Engineer: The target is a Bacillota [ribosomal protein bS18]-alanine N-acetyltransferase: MHETTDRVIVRPMTEEDLPQVETIEQESFSMPWSLDAFRSTIAREDTIYMVACEEDEIVGYCGMYVSFDEGEIPNVAVKSTSRNRGTGEKMLAVLLECAAARGVSSVFLEVRESNGAARRLYGKLGFQEAGIRKNFYEKPREHAVIMWKK

The starting design is a 75-residue minibinder: DDIERWLRGDDLESMKKAIRYLRQEALRLPQELRDRKLDRLLEIEKRGDAEALRDERIRIYRSIEENRGKMPPPR

Structure prediction before any mutation:
């Protein structure tokens, strides 16, 4: 049971990963980032971007912008065929560990109010609900729950 | 309202909160404009002088507002 993610490796995102990352992004979100947006983001000194992979296959990704001692996670996605297997938890745990090593002491994110699975996952990782951003999301229009981990 | 207070504050906490808000807004801009704004925000962070950089935070905010009609919807 606890071995469902033994073959999953979490490592920094590279330019070579971007075609697979973009495919997952387009399948997962109504307003996906472009490949060029990911390319420019992973090249920045103030970001930490990770992929979860099984051999050559990218099965998820996440990332963070770091400012002072704070992080903000704008991207978390797990390939639909790999969901509910602990992949999201594993890759986020590694991301948070890397952030802590850089001196990040608190992390923020937004999540659709209707996304119960993501909210439960973030709660399991120690995030707490910290507020609402009204009508933050489109397609469909929806509130965001702001979550915070210290 | 809270952003107005953070943009004008001369303490480190106000600057951190303003930068966080402005980054979230900049991430909604088309890539080319976004990268320029994010670079300016990083420069403000590196300087670390919230009082001296208040006008720069306000300028970035207004630049984002002027481009808001060109923004893709949030993710």

How does it sit?

Analyst: Binder helix 2 lies across the target's strands and loop residue F68, helix 3 runs past target A37, S40 and R44, and the tail reaches target M31 and F136. All structures and outcomes here are computed, with no experimental confirmation.

Engineer: Tail residue P72 has no lasting target contact. Tell me plainly whether P72T helps or harms binding.

Analyst: It is predicted to help greatly, and becomes the working design. T72 rests against target M31; binder R34 gains a hydrogen bond to target T41, while R23 loses one to target S67. Removing proline's ring may let the tail settle better.

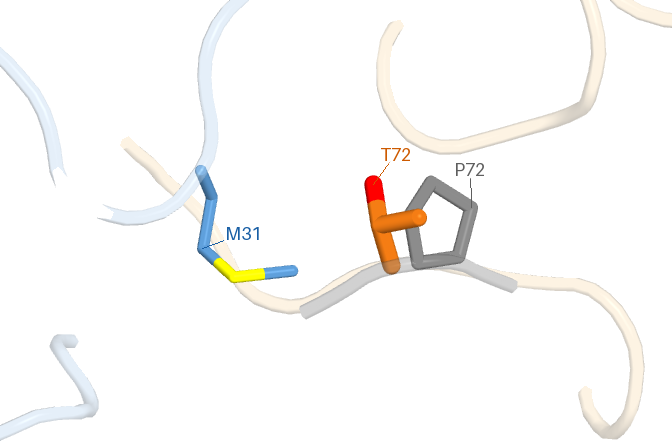
P72T beside target M31, with the old side chain gray, the new one orange and target residues blue. Each close-up shows one of several predicted models, with close polar atoms joined by dashes; only those that persist from model to model count as bonds in the text.

Engineer: In helix 2, K16 touches target F68 and forms a salt bridge with D69. Does K16Y improve binding?

Analyst: No, predicted binding is far worse. The mutant has no reliable placement, but tyrosine lacks the charge to pair with target D69, which may be the cost.

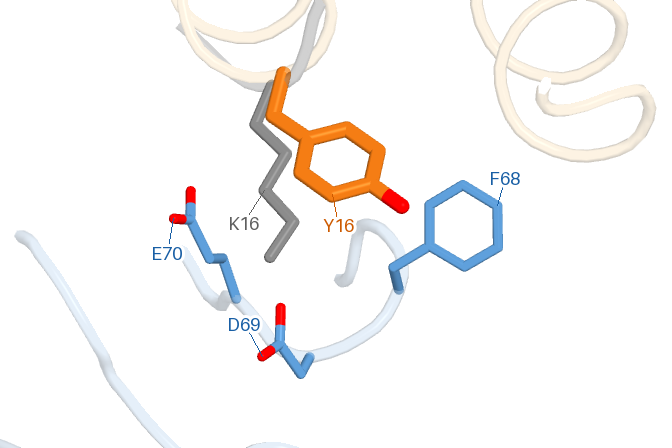
K16Y near target F68, D69 and E70.

Engineer: In helix 3, R34 hydrogen-bonds to target S40, T41 and the A37 backbone, and binder E45 to target S67 and the F68 backbone. Is R34M+E45A expected to enhance or reduce affinity?

Analyst: It is expected to reduce it sharply. M34 makes no steady contact and A45 only touches target F68, though R23 regains target S67. The lost hydrogen bonds probably matter, but neither substitution can be blamed alone.

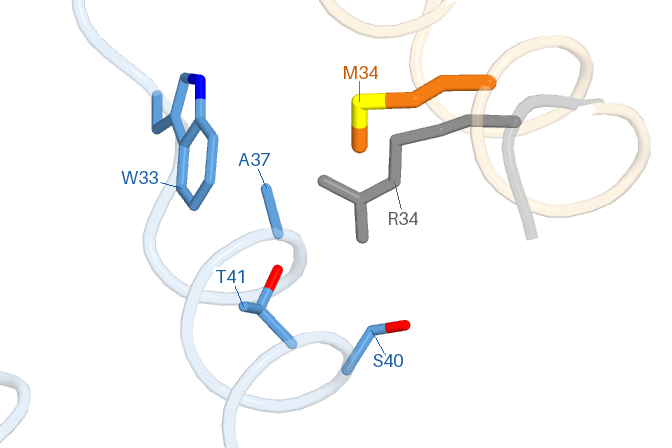
R34M near target W33, A37, S40 and T41.

Engineer: Q24 hydrogen-bonds to target E72, E110 and R133, and binder E45 still holds target S67 and F68. Does Q24W+E45M compromise binding?

Analyst: Yes, in the prediction. W24 keeps both glutamates but loses target R133, and M45 packs without hydrogen bonds. Binder R34 also loses its bonds to target A37 and T41. These losses seem to outweigh contacts gained by binder R23 and R75.

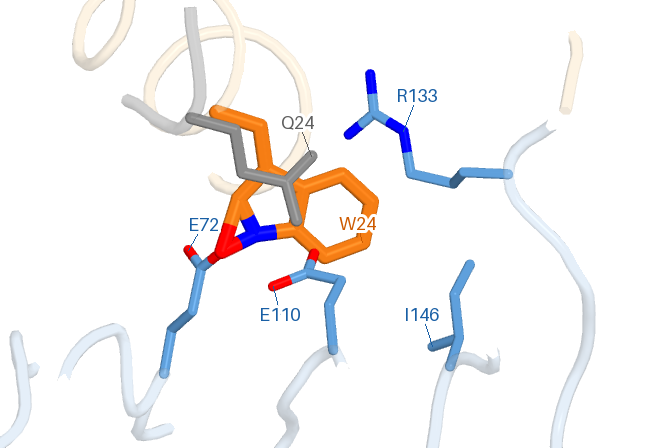
Q24W near target E72, E110, R133 and I146.

Engineer: Does E45L alone, replacing that partner of target S67 and F68, help or harm?

Analyst: It harms predicted binding badly, and no dependable pose emerges. Leucine's side chain cannot hydrogen-bond and may fit poorly, but the cause is unclear.

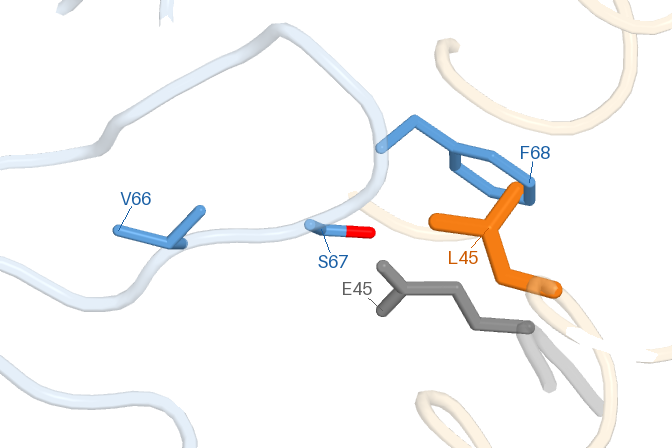
E45L laid onto the earlier pose, near target V66, S67 and F68.

Engineer: D35 hydrogen-bonds to target S40, while L38 touches target Y65 and has a backbone hydrogen bond to R44. Does D35E+L38V bind better?

Analyst: No, modelled binding is much worse, with the placement uncertain. A longer acid might overshoot target S40, or the shorter valine fall short of Y65.

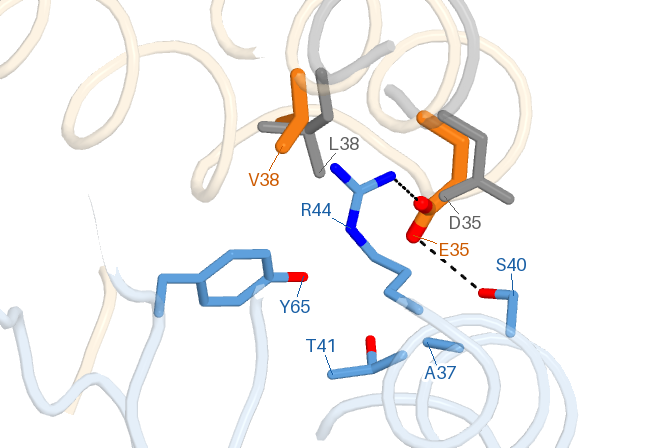
D35E+L38V near target A37, S40, T41, R44 and Y65.

Engineer: Binder E25 forms a salt bridge with target R133, and P74 lies against target F136. Should E25Q+P74W enhance or reduce affinity?

Analyst: A large reduction is expected. The binder sits differently, with both new residues hydrogen-bonding to target E110 and W74 against F136 and Y137. The lost charge or added bulk may disturb the original arrangement.

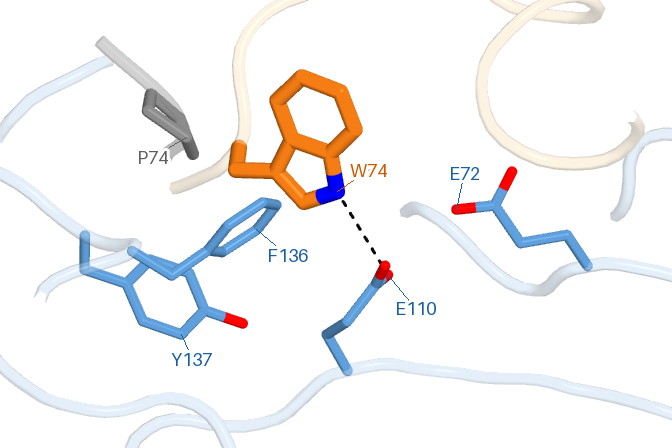
P74W near target E72, E110, F136 and Y137.

Engineer: Back at binder E45, bonded to target S67 and F68, does E45V compromise binding?

Analyst: No, it is a predicted improvement and joins the working design. V45 packs against both residues. R23 regains target S67 and Q31 bonds to the target's D36 backbone, though I19 leaves F68 and R34 loses its A37 and T41 bonds. Since leucine fails here, valine's compact, branched shape probably matters more than hydrophobicity alone.

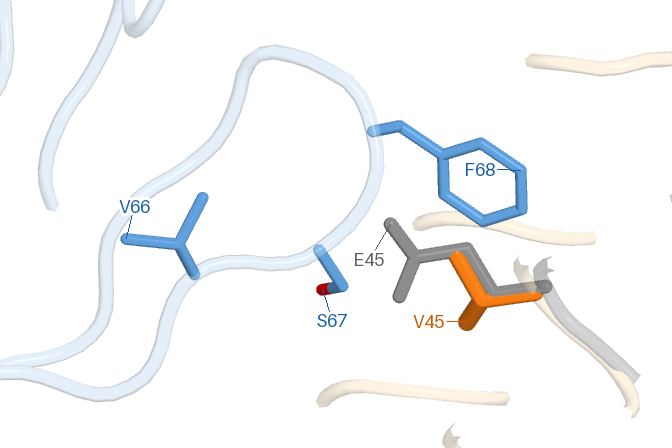
E45V near target V66, S67 and F68.

Engineer: Q31 now touches target D36 and bonds to its backbone, while L41 has no regular target partner. Does Q31L+L41I help or harm?

Analyst: It helps, by the prediction, and both substitutions carry forward. L31 covers target D36 and A37, I41 stays off the interface, and R34 recovers its A37 and T41 bonds. Leucine may suit alanine's small nonpolar surface, though I41 could contribute indirectly.

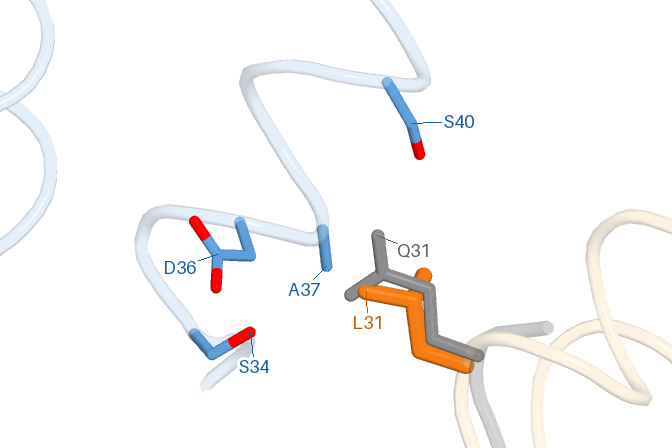
Q31L near target S34, D36, A37 and S40.

Engineer: K16 now lies along target F68 and E70 and pairs with D69. Does K16N make binding better?

Analyst: No, computed binding is worse. N16 hydrogen-bonds to target E70 but gives up F68 and D69, suggesting that a short, neutral amide cannot replace lysine's reach and charge.

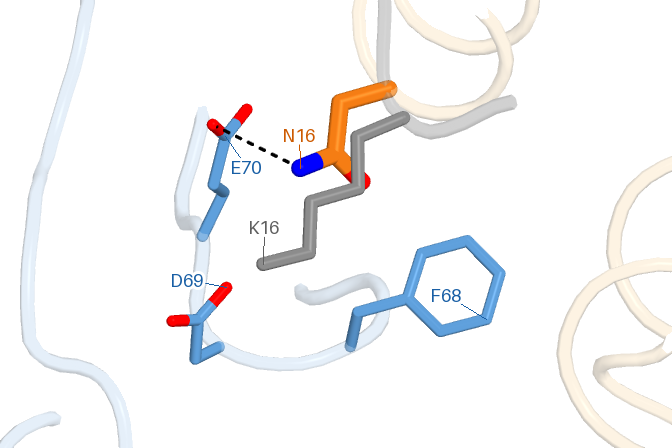
K16N near target F68, D69 and E70.

Engineer: L31 touches target D36 and A37, and V45 touches target S67 and F68. Is L31Q+V45E expected to raise or lower affinity?

Analyst: It is expected to lower it greatly. The restored residues keep those neighbors without their earlier hydrogen bonds, and among other shifts, L27 loses target W33 and R20 loses target E72. Polar groups may be paying to shed water without gaining partners.

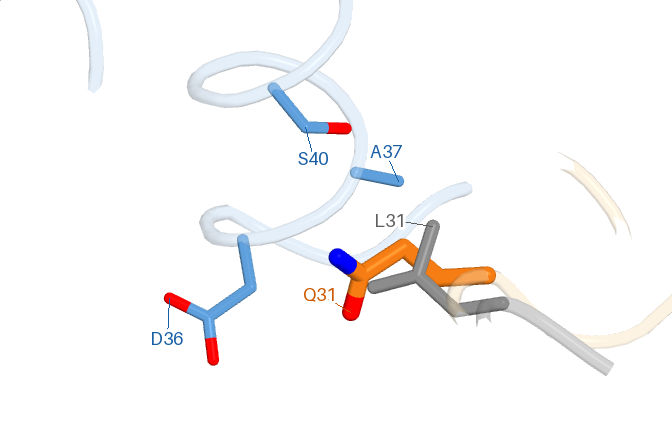
L31Q near target D36, A37 and S40.

Engineer: L27 nestles against target W33 and Y65, and R34 bonds to target A37, S40 and T41. Does L27I+R34S compromise binding?

Analyst: Yes, severely in the prediction, leaving no trustworthy pose. Serine is probably too short for arginine's network, and isoleucine may fit the aromatic rings less well.

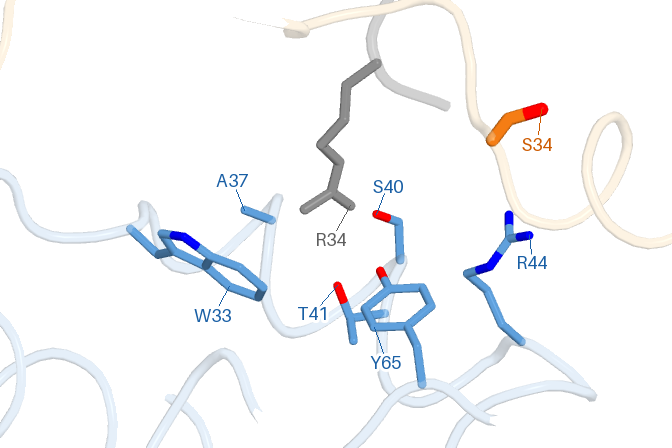
R34S laid onto the earlier pose, near target W33, A37, S40 and T41.

Engineer: R23 touches target Y65, hydrogen-bonds to S67 and forms a salt bridge with E72. Plainly, does R23L help or harm?

Analyst: It does great harm to predicted binding. New contacts cannot be assigned, but leucine offers neither charge nor a side-chain hydrogen bond, which this polar spot likely needs.

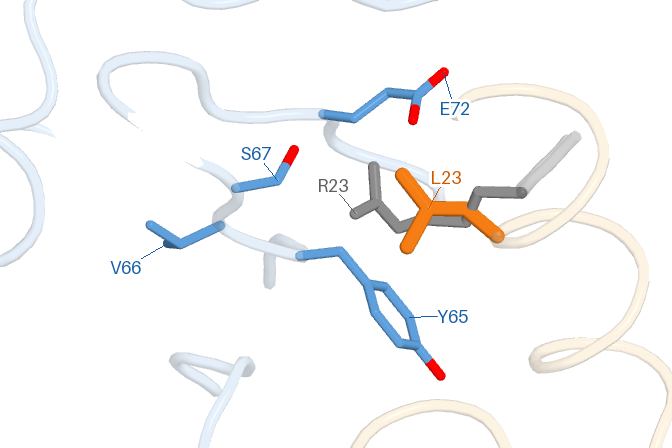
R23L laid onto the earlier pose, near target Y65, V66, S67 and E72.

Engineer: R34 holds target A37, S40 and T41, and L38 meets target R44 and Y65. Does R34L+L38I bind better?

Analyst: No, it is predicted to bind far worse, with no settled placement. Losing arginine's hydrogen bonds is a plausible cause, though altered branching at position 38 could also hurt.

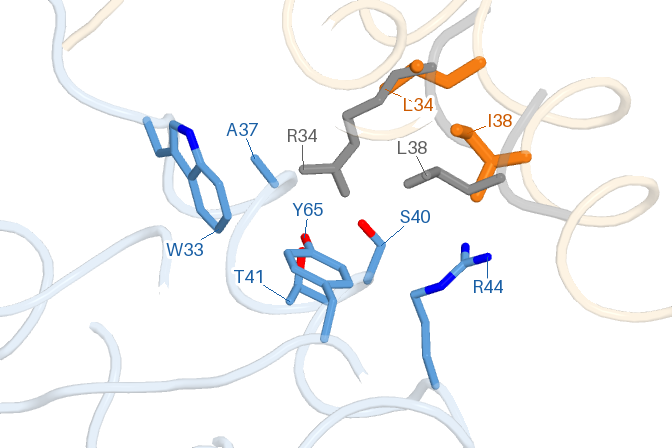
R34L+L38I near target A37, S40, T41, R44 and Y65.

Engineer: M15 leans on target F68, while L53 in helix 4 makes no consistent target contact. Is M15L+L53S expected to enhance or reduce affinity?

Analyst: It is expected to enhance it, and becomes the working design. L15 still meets target F68 and S53 remains off the interface, so the contacts don't explain the gain.

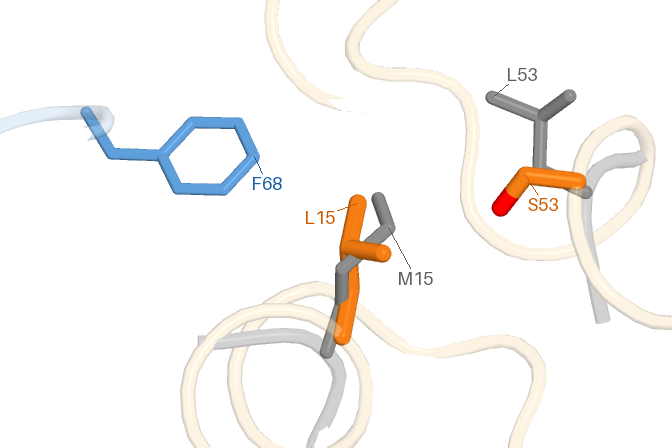
M15L+L53S shown with target F68.

Engineer: K16 engages target F68, D69 and E70, and L31 covers target D36 and A37. Does K16H+L31V compromise binding?

Analyst: Yes, modelled binding drops. V31 keeps both neighbors, but H16 retains only F68. Binder I19 replaces L12 against that ring, and L38 gains packing with target R44. Histidine is mostly neutral, so the lost salt bridge is a likely contributor.

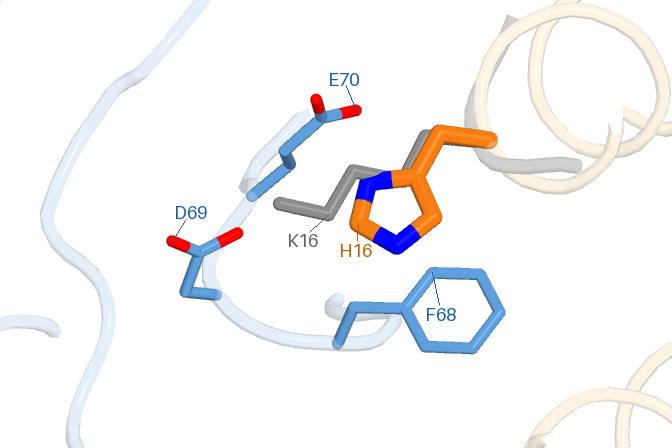
K16H near target F68, D69 and E70.

Engineer: Which design comes out best overall?

Analyst: M15L+Q31L+L41I+E45V+L53S+P72T, which has a confidently modelled interface and is predicted to bind far better than the start: DDIERWLRGDDLESLKKAIRYLRQEALRLPLELRDRKLDRILEIVKRGDAEASRDERIRIYRSIEENRGKMTPPR

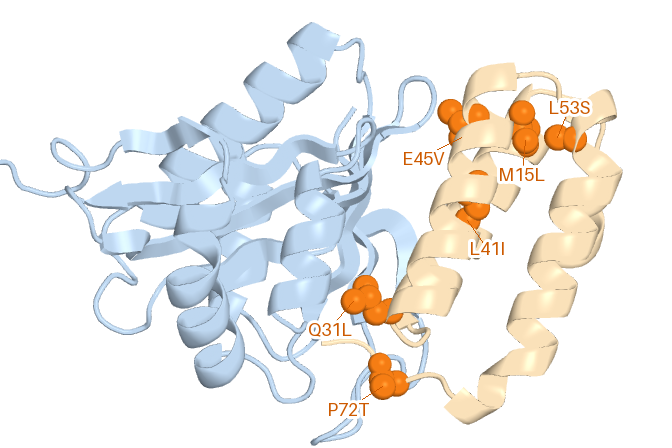
The final complex, with the target pale blue, the binder pale orange and changed side chains as orange spheres.

Engineer: What does this target want from a binder?

Analyst: On helix 2, the predictions favor long, positive side chains at 16 and 23, facing target D69 and E72. They also favor keeping Q24 and E25 as polar partners for target R133, and R34 and D35 for the target helix around S40, though those four change only in double mutants.

Nonpolar packing surrounds these links: binder L12, L15 and a compact V45 at target F68, L27 and L38 at Y65, and L31 at A37. In the tail, threonine is favored over proline at 72, beside target M31.

The predictions argue against removing the charge at 16 or 23, or placing leucine at 45. Less directly, they disfavor replacing R34, putting tryptophan at 24 or 74, and reshaping the leucines at 27 and 38.